User: The target is a bacterial glyoxalase. What is the site like where this 87-residue minibinder sits?

Target sequence: MPRVVHFDISADDPERAATFYREVFGWRITKWQGPLDYWLVETGDSDEPCIGGGIARREKPSDGITNIIDVPSADEFAARVASQGGRIIKPKSAVPGVGYLVTCEDTEGNAFGIMESDEGAG

Starting binder: MFYVLFNAGGDVKETDDLSEVKPIYIEVYEADDGESYDVYLVMEDEEGIVKHFVTTVPKKELLKFVRKNAYSLISIYVRYKDEKARQ

The predicted pose of the binder on its target:
């Protein structure tokens, strides 16, 4: 069964959002020191499985929280999304050595991603 | 200095063999305190290599950090490639 494996929070003020989640829930949040603004979010410090996420600067007013769902086949599940009234926003693209990502929209206008793991992606 | 490989499936592997790395990986350096690692995300594209600091973690927590943050690191790569495509 496909599972939610990641979430990205869109924020007008990412540092304010990071402070909020740190103070409310104690999440460990680390700002990547690269050329674009992204904060890595850990929602647990035990060895047990948990869903991690990120915080990024909001680009469009409609951007909210985007889930990423782990799927066995990006092509098959993209077709299922379309057949059930969803929409493909960004076509399948390779993350080299990691897998394939498709960006989708559900019947309600919410964006989400589906990700297939594939070490041969490229 | 050594490398850490990761994927969307939760696999994490240390190596010092450069021939094993993929276009997205982690470079690890011993921090000044001798008890921590400095962690860098490395992304390769047609124009070259992009390497930027992520965090410092205790040595024993390195693989857990990478495993817990694998999708965040992938998200950085995707956003980086999308930004480049707009230019």
């Amino acid at each position: 069964m496909p599972r939610v494996v990641h979430f990205d929070i869109s924020a007008d003020d990412p540092e304010r959002a990071a402070t909020f989640y740190r103070e409310v829930f104690g999440w460990r949040i680390t700002k990547w020191q690269g050329p674009l603004d992204y904060w890595l979010v850990e929602t647990g410090d035990s060895d047990e499985p948990c869903i991690g996420g990120g915080i990024a600067r909001r680009e469009k007013p409609s951007d909210g929280i985007t889930n990423i769902i782990d799927v066995p086949s990006a092509d098959e599940f993209a077709a299922r999304v379309a057949s059930q009234g969803g929409r493909i926003i960004k076509p399948k693209s390779a993350v080299p050595g990691v897998g394939y990502l498709v960006t989708c929209e559900d019947t309600e206008g919410n964006a989400f991603g589906i990700m297939e793991s594939d070490e041969g992606a490229g | 200095m050594f490398y850490v490989l990761f994927n969307a499936g939760g696999d994490v592997k240390e190596t010092d063999d450069l021939s094993e790395v993929k276009p997205i990986y982690i470079e690890v350096y011993e921090a000044d305190d001798g008890e921590s690692y400095d962690v860098y995300l490395v992304m390769e594209d047609e124009e070259g290599i992009v390497k930027h600091f992520v965090t410092t973690v205790p040595k024993k927590e390195l693989l857990k950090f990478v495993r817990k943050n694998a999708y965040s690191l992938i998200s950085i790569y995707v956003r980086y490639k999308d930004e480049k495509a707009r230019q």

Reply: The site is a surface of strands bordered by loops. The target offers a nonpolar patch around W32, Y38 and L40, another around V95, P96, V98 and M115, and charged residues including D8, E42 and K90. The binder lays its helix across them and pairs its fifth strand with the backbone of target Q33. All structures and outcomes here come from computation, not measurement.

User: What happens with loop mutation K22V plus E61Q, I76A and Y77F in the helix?

Reply: This mutant ranks worse, so the starting design remains the current lead. Binder position 22 lets go of target G97, and position 61 loses a faint contact with target R28. Binder A76 still meets target W32 and Y38, though with less side chain to bury, and F77 stays against target V95 and P96. Binder A8 and G9 also lose contacts with target S117. No single mutation can be blamed.

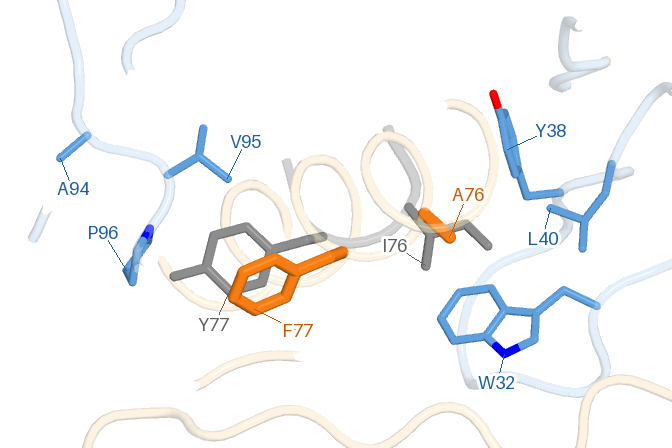
I76A and Y77F near target W32, Y38, V95 and P96, with old side chains in gray, new ones in orange and target residues in blue. In every panel, a dashed line is a polar contact in that particular model; the text follows the consensus of the predictions, so the two can differ.

User: What about H52G, in the fifth strand?

Reply: H52G is predicted to boost binding and becomes the current lead. The histidine lies along target W32 through P35 and hydrogen-bonds to the Q33 backbone. Glycine trades these contacts for a backbone hydrogen bond to target W32, while binder V50 settles against target P35. Removing the side chain may let the strand fit this loop more closely.

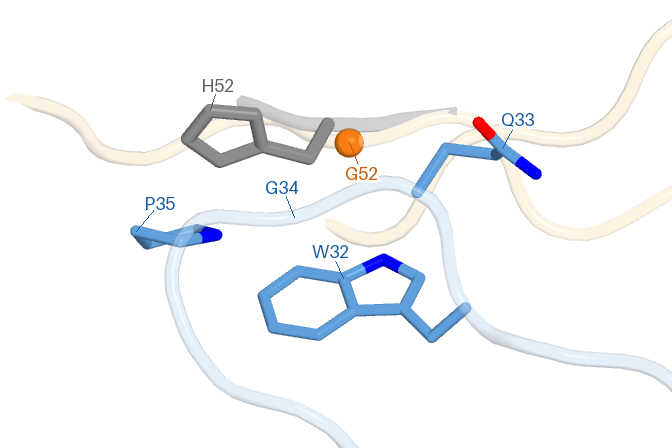
H52G beside target W32, Q33, G34 and P35.

User: And L41K in the fourth strand, with K64R, F65L and E83V in the helix?

Reply: The combination ranks far worse and is dropped. Binder K41 still meets target W32, but brings a charge to a nonpolar patch. Binder position 64 trades a salt bridge with target D47 for one with E42, and approaches the like-charged target R28. Binder L65 only grazes target E42, where phenylalanine rests against it, and position 83 remains marginal. The placement of the positive charges could be responsible, but neither is tested alone.

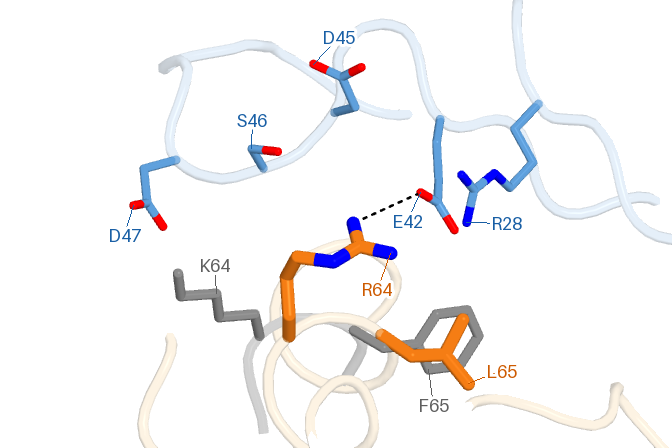
K64R and F65L with target R28, E42, S46 and D47.

User: How does I76L in the helix fare?

Reply: It is predicted to diminish binding, so isoleucine stays. Leucine keeps the contacts with target W32 and Y38 and adds L36, but binder V54 loses target W32 and L40, and binder S75 no longer rests on target Y38. The different branching seems to disturb the neighbors' fit.

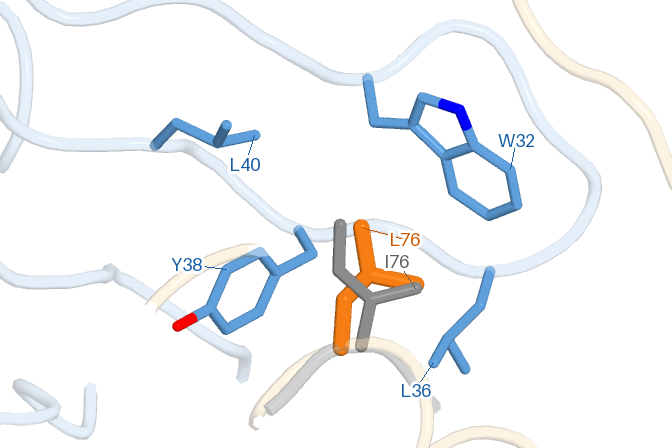
I76L among target W32, L36, Y38 and L40.

User: What does the loop mutation P23Y do?

Reply: The ranking is essentially unchanged, and the current lead stands. Proline and tyrosine both lean on target P96, and the larger ring finds no new partner.

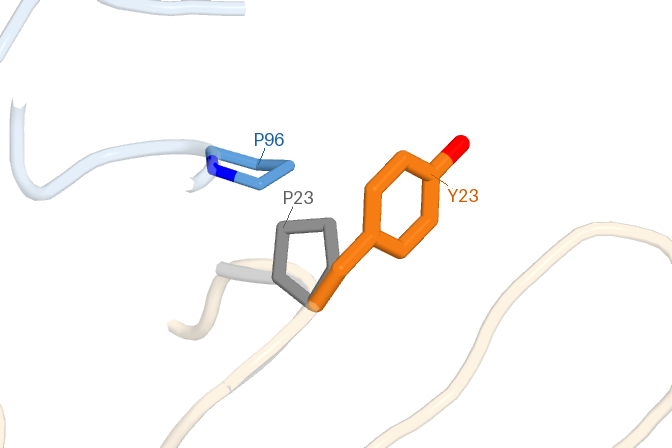
P23Y next to target P96.

User: And Y71H, in the helix?

Reply: This mutant ranks better, so Y71H joins H52G in the current lead. Histidine keeps tyrosine's contacts with target V5 and H6 but not M115. Binder I74 also leaves target M115, while binder N7 gains a hydrogen bond to target E119. A smaller polar ring may suit this spot, though the contacts do not clearly explain the gain.

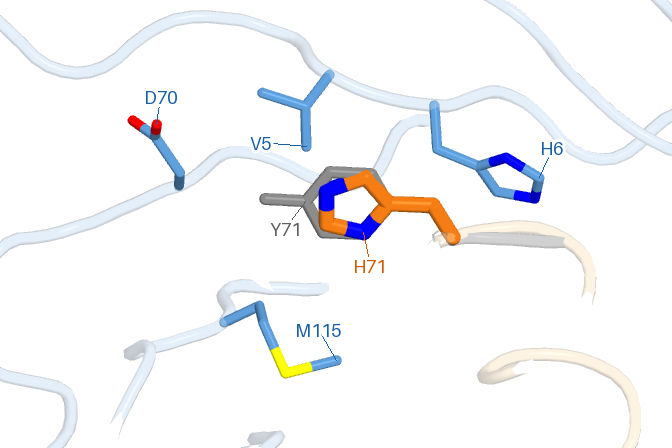
Y71H with target V5, H6, D70 and M115.

User: What about P23D in the loop, M43I in the fourth strand, and K68R and L73F in the helix?

Reply: Together they are predicted to boost binding, and all four enter the current lead. Binder F73 rests on target L40, which leucine hardly reaches. Binder R68 lies along target D45 and S46, without lysine's hydrogen bond to the D45 backbone. Binder D23 stays on target P96, and I43 has less contact with target W32 than methionine does. Nearby, binder N69 gains a hydrogen bond to target E42, and binder I74 shifts from target V95 to M115. Fuller coverage of target L40 may help, but the credit belongs to the group.

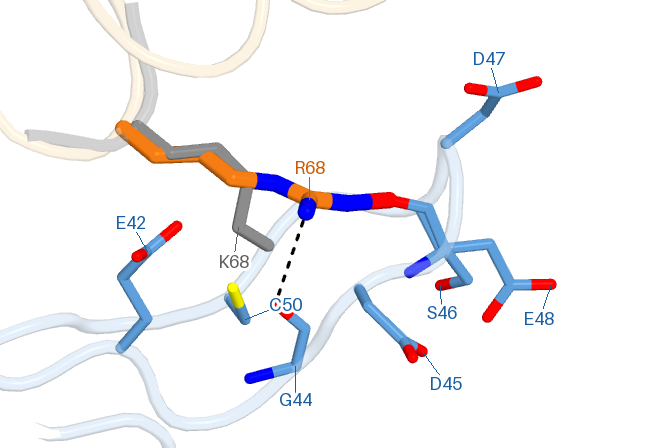
K68R near target E42, D45, S46 and D47.

User: How about N7L and F53L in the first and fifth strands, with I74V and V78E in the helix?

Reply: The mutant ranks about level with the current lead and is not kept. Binder L7 still touches target V98 and E119 but loses the hydrogen bond to E119. Binder L53 preserves the pairing with target Q33, which uses backbone atoms. Binder V74 exchanges target V98 for V95, and binder E78 adds a salt bridge to target K90 while staying on L101. Gains and losses may cancel.

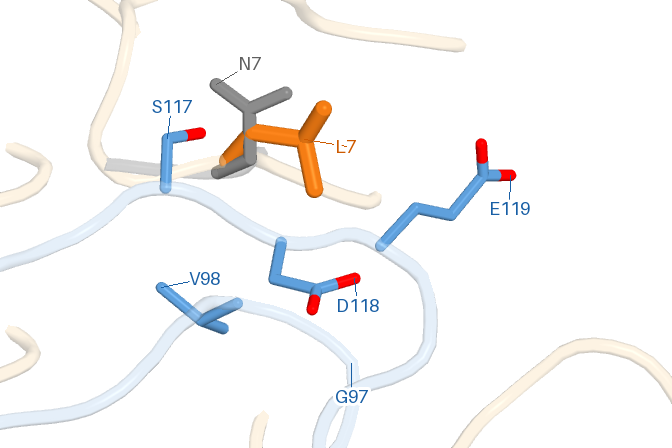
N7L near target V98, S117 and E119.

User: What happens with G52F, in the fifth strand?

Reply: G52F is predicted to diminish binding sharply, so glycine stays. The ring contacts target W32, G34 and P35, but the backbone hydrogen bond to W32 disappears. Binder V50, F53 and V54 also lose their packing against target P35, Q33 and L40, respectively. Since histidine also ranks below glycine, bulk here probably keeps the strand from seating well.

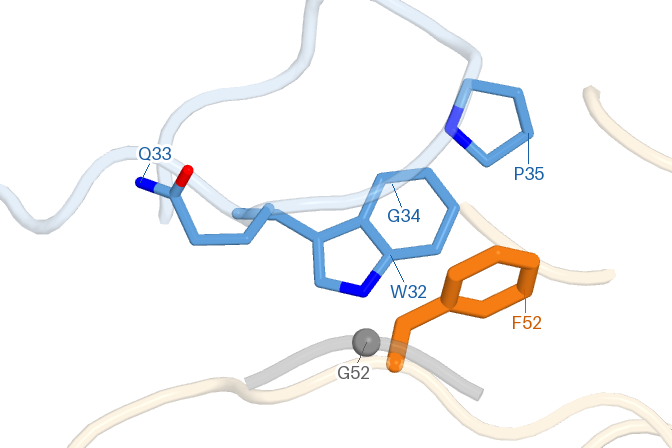
G52F beside target W32, Q33, G34 and P35.

User: And V50E, in the same strand?

Reply: Predicted binding hardly moves, and valine is retained. Glutamate keeps the contact with target P35 and gives up the one with W32, which suggests that this position contributes little through W32.

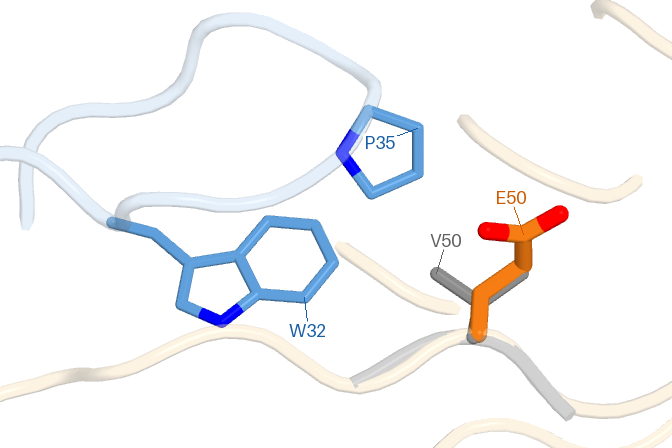
V50E with target W32 and P35.

User: What does R68Y in the helix do?

Reply: It ranks about the same, so arginine stays. Tyrosine leaves target D45 and S46 for target E42, C50 and G52, and hydrogen-bonds to target T43 and G44. Binder F6 and A8 gain contacts with target V98, but binder V54 loses target L40, and binder N69 loses its hydrogen bond to target E42. A richer set of contacts at one position need not improve the whole interface.

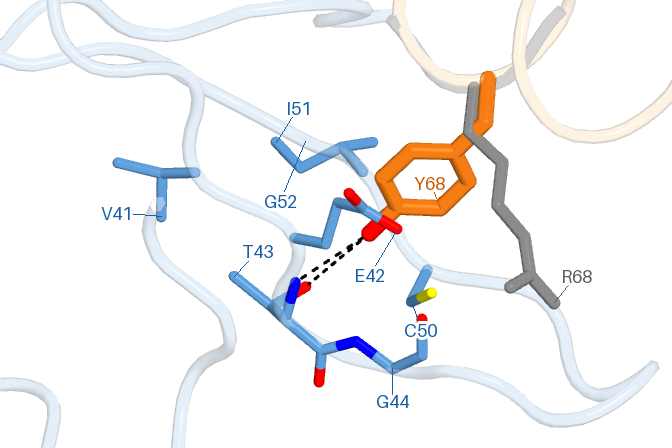
R68Y among target E42, T43, G44, C50 and G52.

User: How does F65Q, also in the helix, compare?

Reply: It makes no appreciable difference to the ranking and is not adopted. Phenylalanine rests against target E42, whereas glutamine only brushes it. Binder F6 and A8 again engage target V98, so the ring's contact is either minor or compensated for.

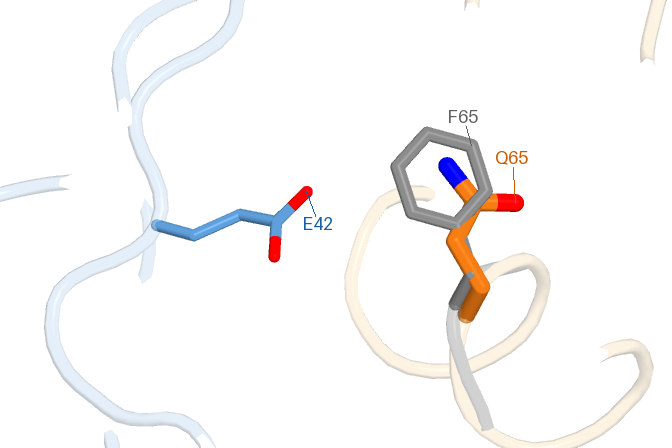
F65Q next to target E42.

User: What about L41F, in the fourth strand?

Reply: Binding is predicted to stay much the same, and the current lead keeps leucine. Both side chains sit against target W32, so either nonpolar shape seems acceptable. New contacts from binder I24 to target V98 and binder I74 to target V95 bring no evident benefit.

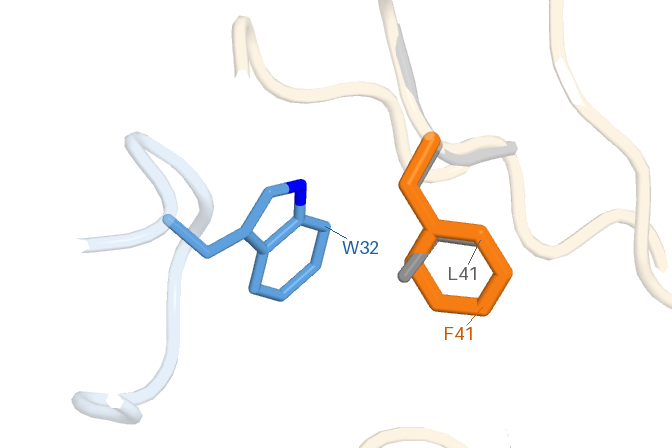
L41F beside target W32.

User: And Y77N, in the helix?

Reply: Y77N ranks far worse and is discarded. Tyrosine covers target V95 and P96, but with asparagine the binder cannot be placed reliably, so its new contacts are unknown. A short polar side chain is plausibly a poor substitute for a broad ring on this nonpolar surface.

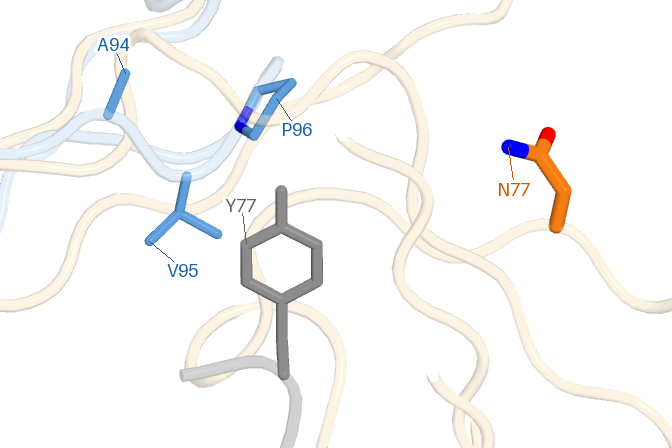
Y77N near target A94, V95 and P96, with the mutant overlaid on the earlier design's pose.

User: What does I24V in the third strand do?

Reply: The ranking holds steady, and isoleucine remains. Both residues only skim target V95, P96 and V98, so trimming the side chain probably removes little from the interface.

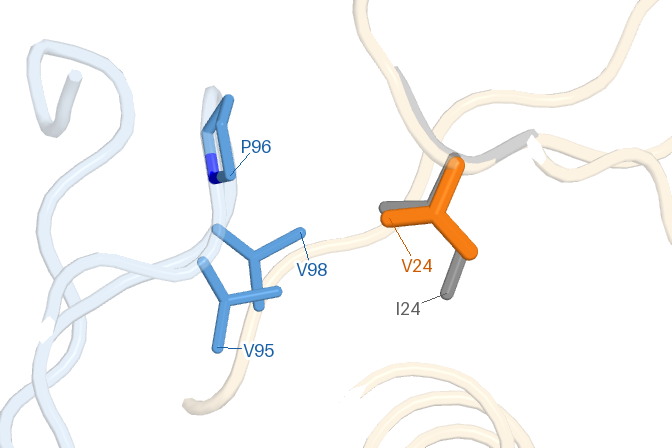
I24V with target V95, P96 and V98.

User: How about S75K, in the helix?

Reply: This mutation is predicted to diminish binding greatly, and serine stays. Serine hydrogen-bonds to target D8 and nestles against Y38, while lysine makes no consistent target contact. Hydrogen bonds from binder N7, A8 and N69 to target E119, S117 and E42 vanish too. Lysine might look like a partner for aspartate, but such widespread losses suggest that it is too long to fit and displaces the binder.

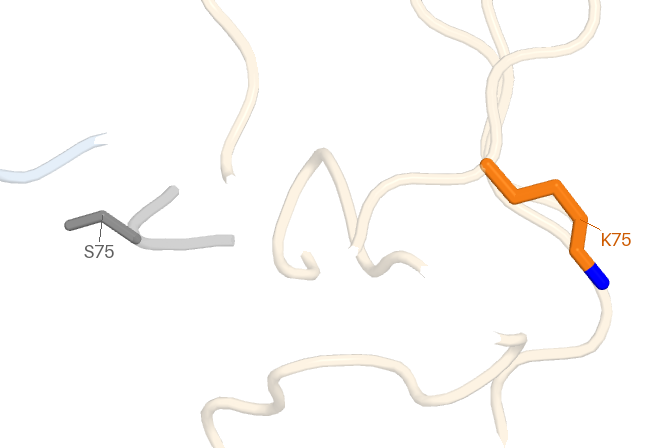
S75K with the old binder overlaid on the new pose, where no target residue is near enough to draw.

User: Which design is best overall, and what does this target want from a binder?

Reply: The best design carries P23D, M43I, H52G, K68R, Y71H and L73F. It ranks far better than the start, and its interface is predicted with confidence.

Final binder: MFYVLFNAGGDVKETDDLSEVKDIYIEVYEADDGESYDVYLVIEDEEGIVKGFVTTVPKKELLKFVRRNAHSFISIYVRYKDEKARQ

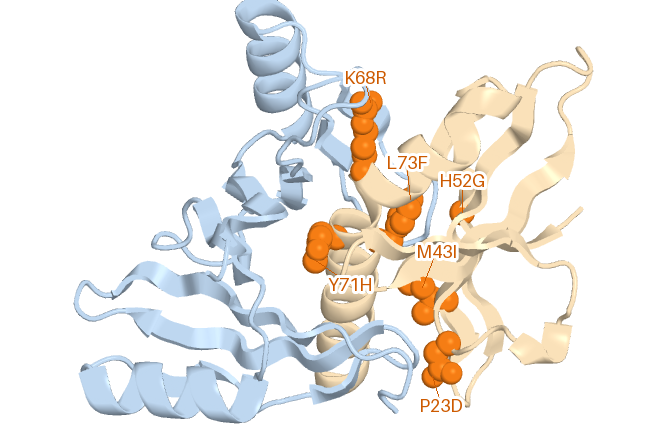
The whole final complex, with the target in pale blue, the binder in pale orange and side chains that differ from the start as orange spheres.

The predictions favor a helix that spans both nonpolar patches. On the binder, that means isoleucine over leucine at 76 against target W32 and Y38, and an aromatic ring at 77 over target V95 and P96. They also favor a small hydrogen-bonding residue at binder 75, facing target D8, and histidine over tyrosine at binder 71, beside target V5 and H6. Binder F73 covers target L40, although its benefit is seen only within a group. Binder R79 and D82 form modelled salt bridges with target D8 and K90, but no mutant tests them.

In the binder's strands, the predictions favor glycine at 52, backbone hydrogen bonds from 52 and 53 to target W32 and Q33, and a nonpolar residue at 41 against target W32. Binder positions 23, 24, 50, 65 and 68 tolerate the single substitutions tried. The changes to avoid are bulk at 52, a long charged side chain at 75 and a small polar one at 77, along with, less certainly, a charge at 41.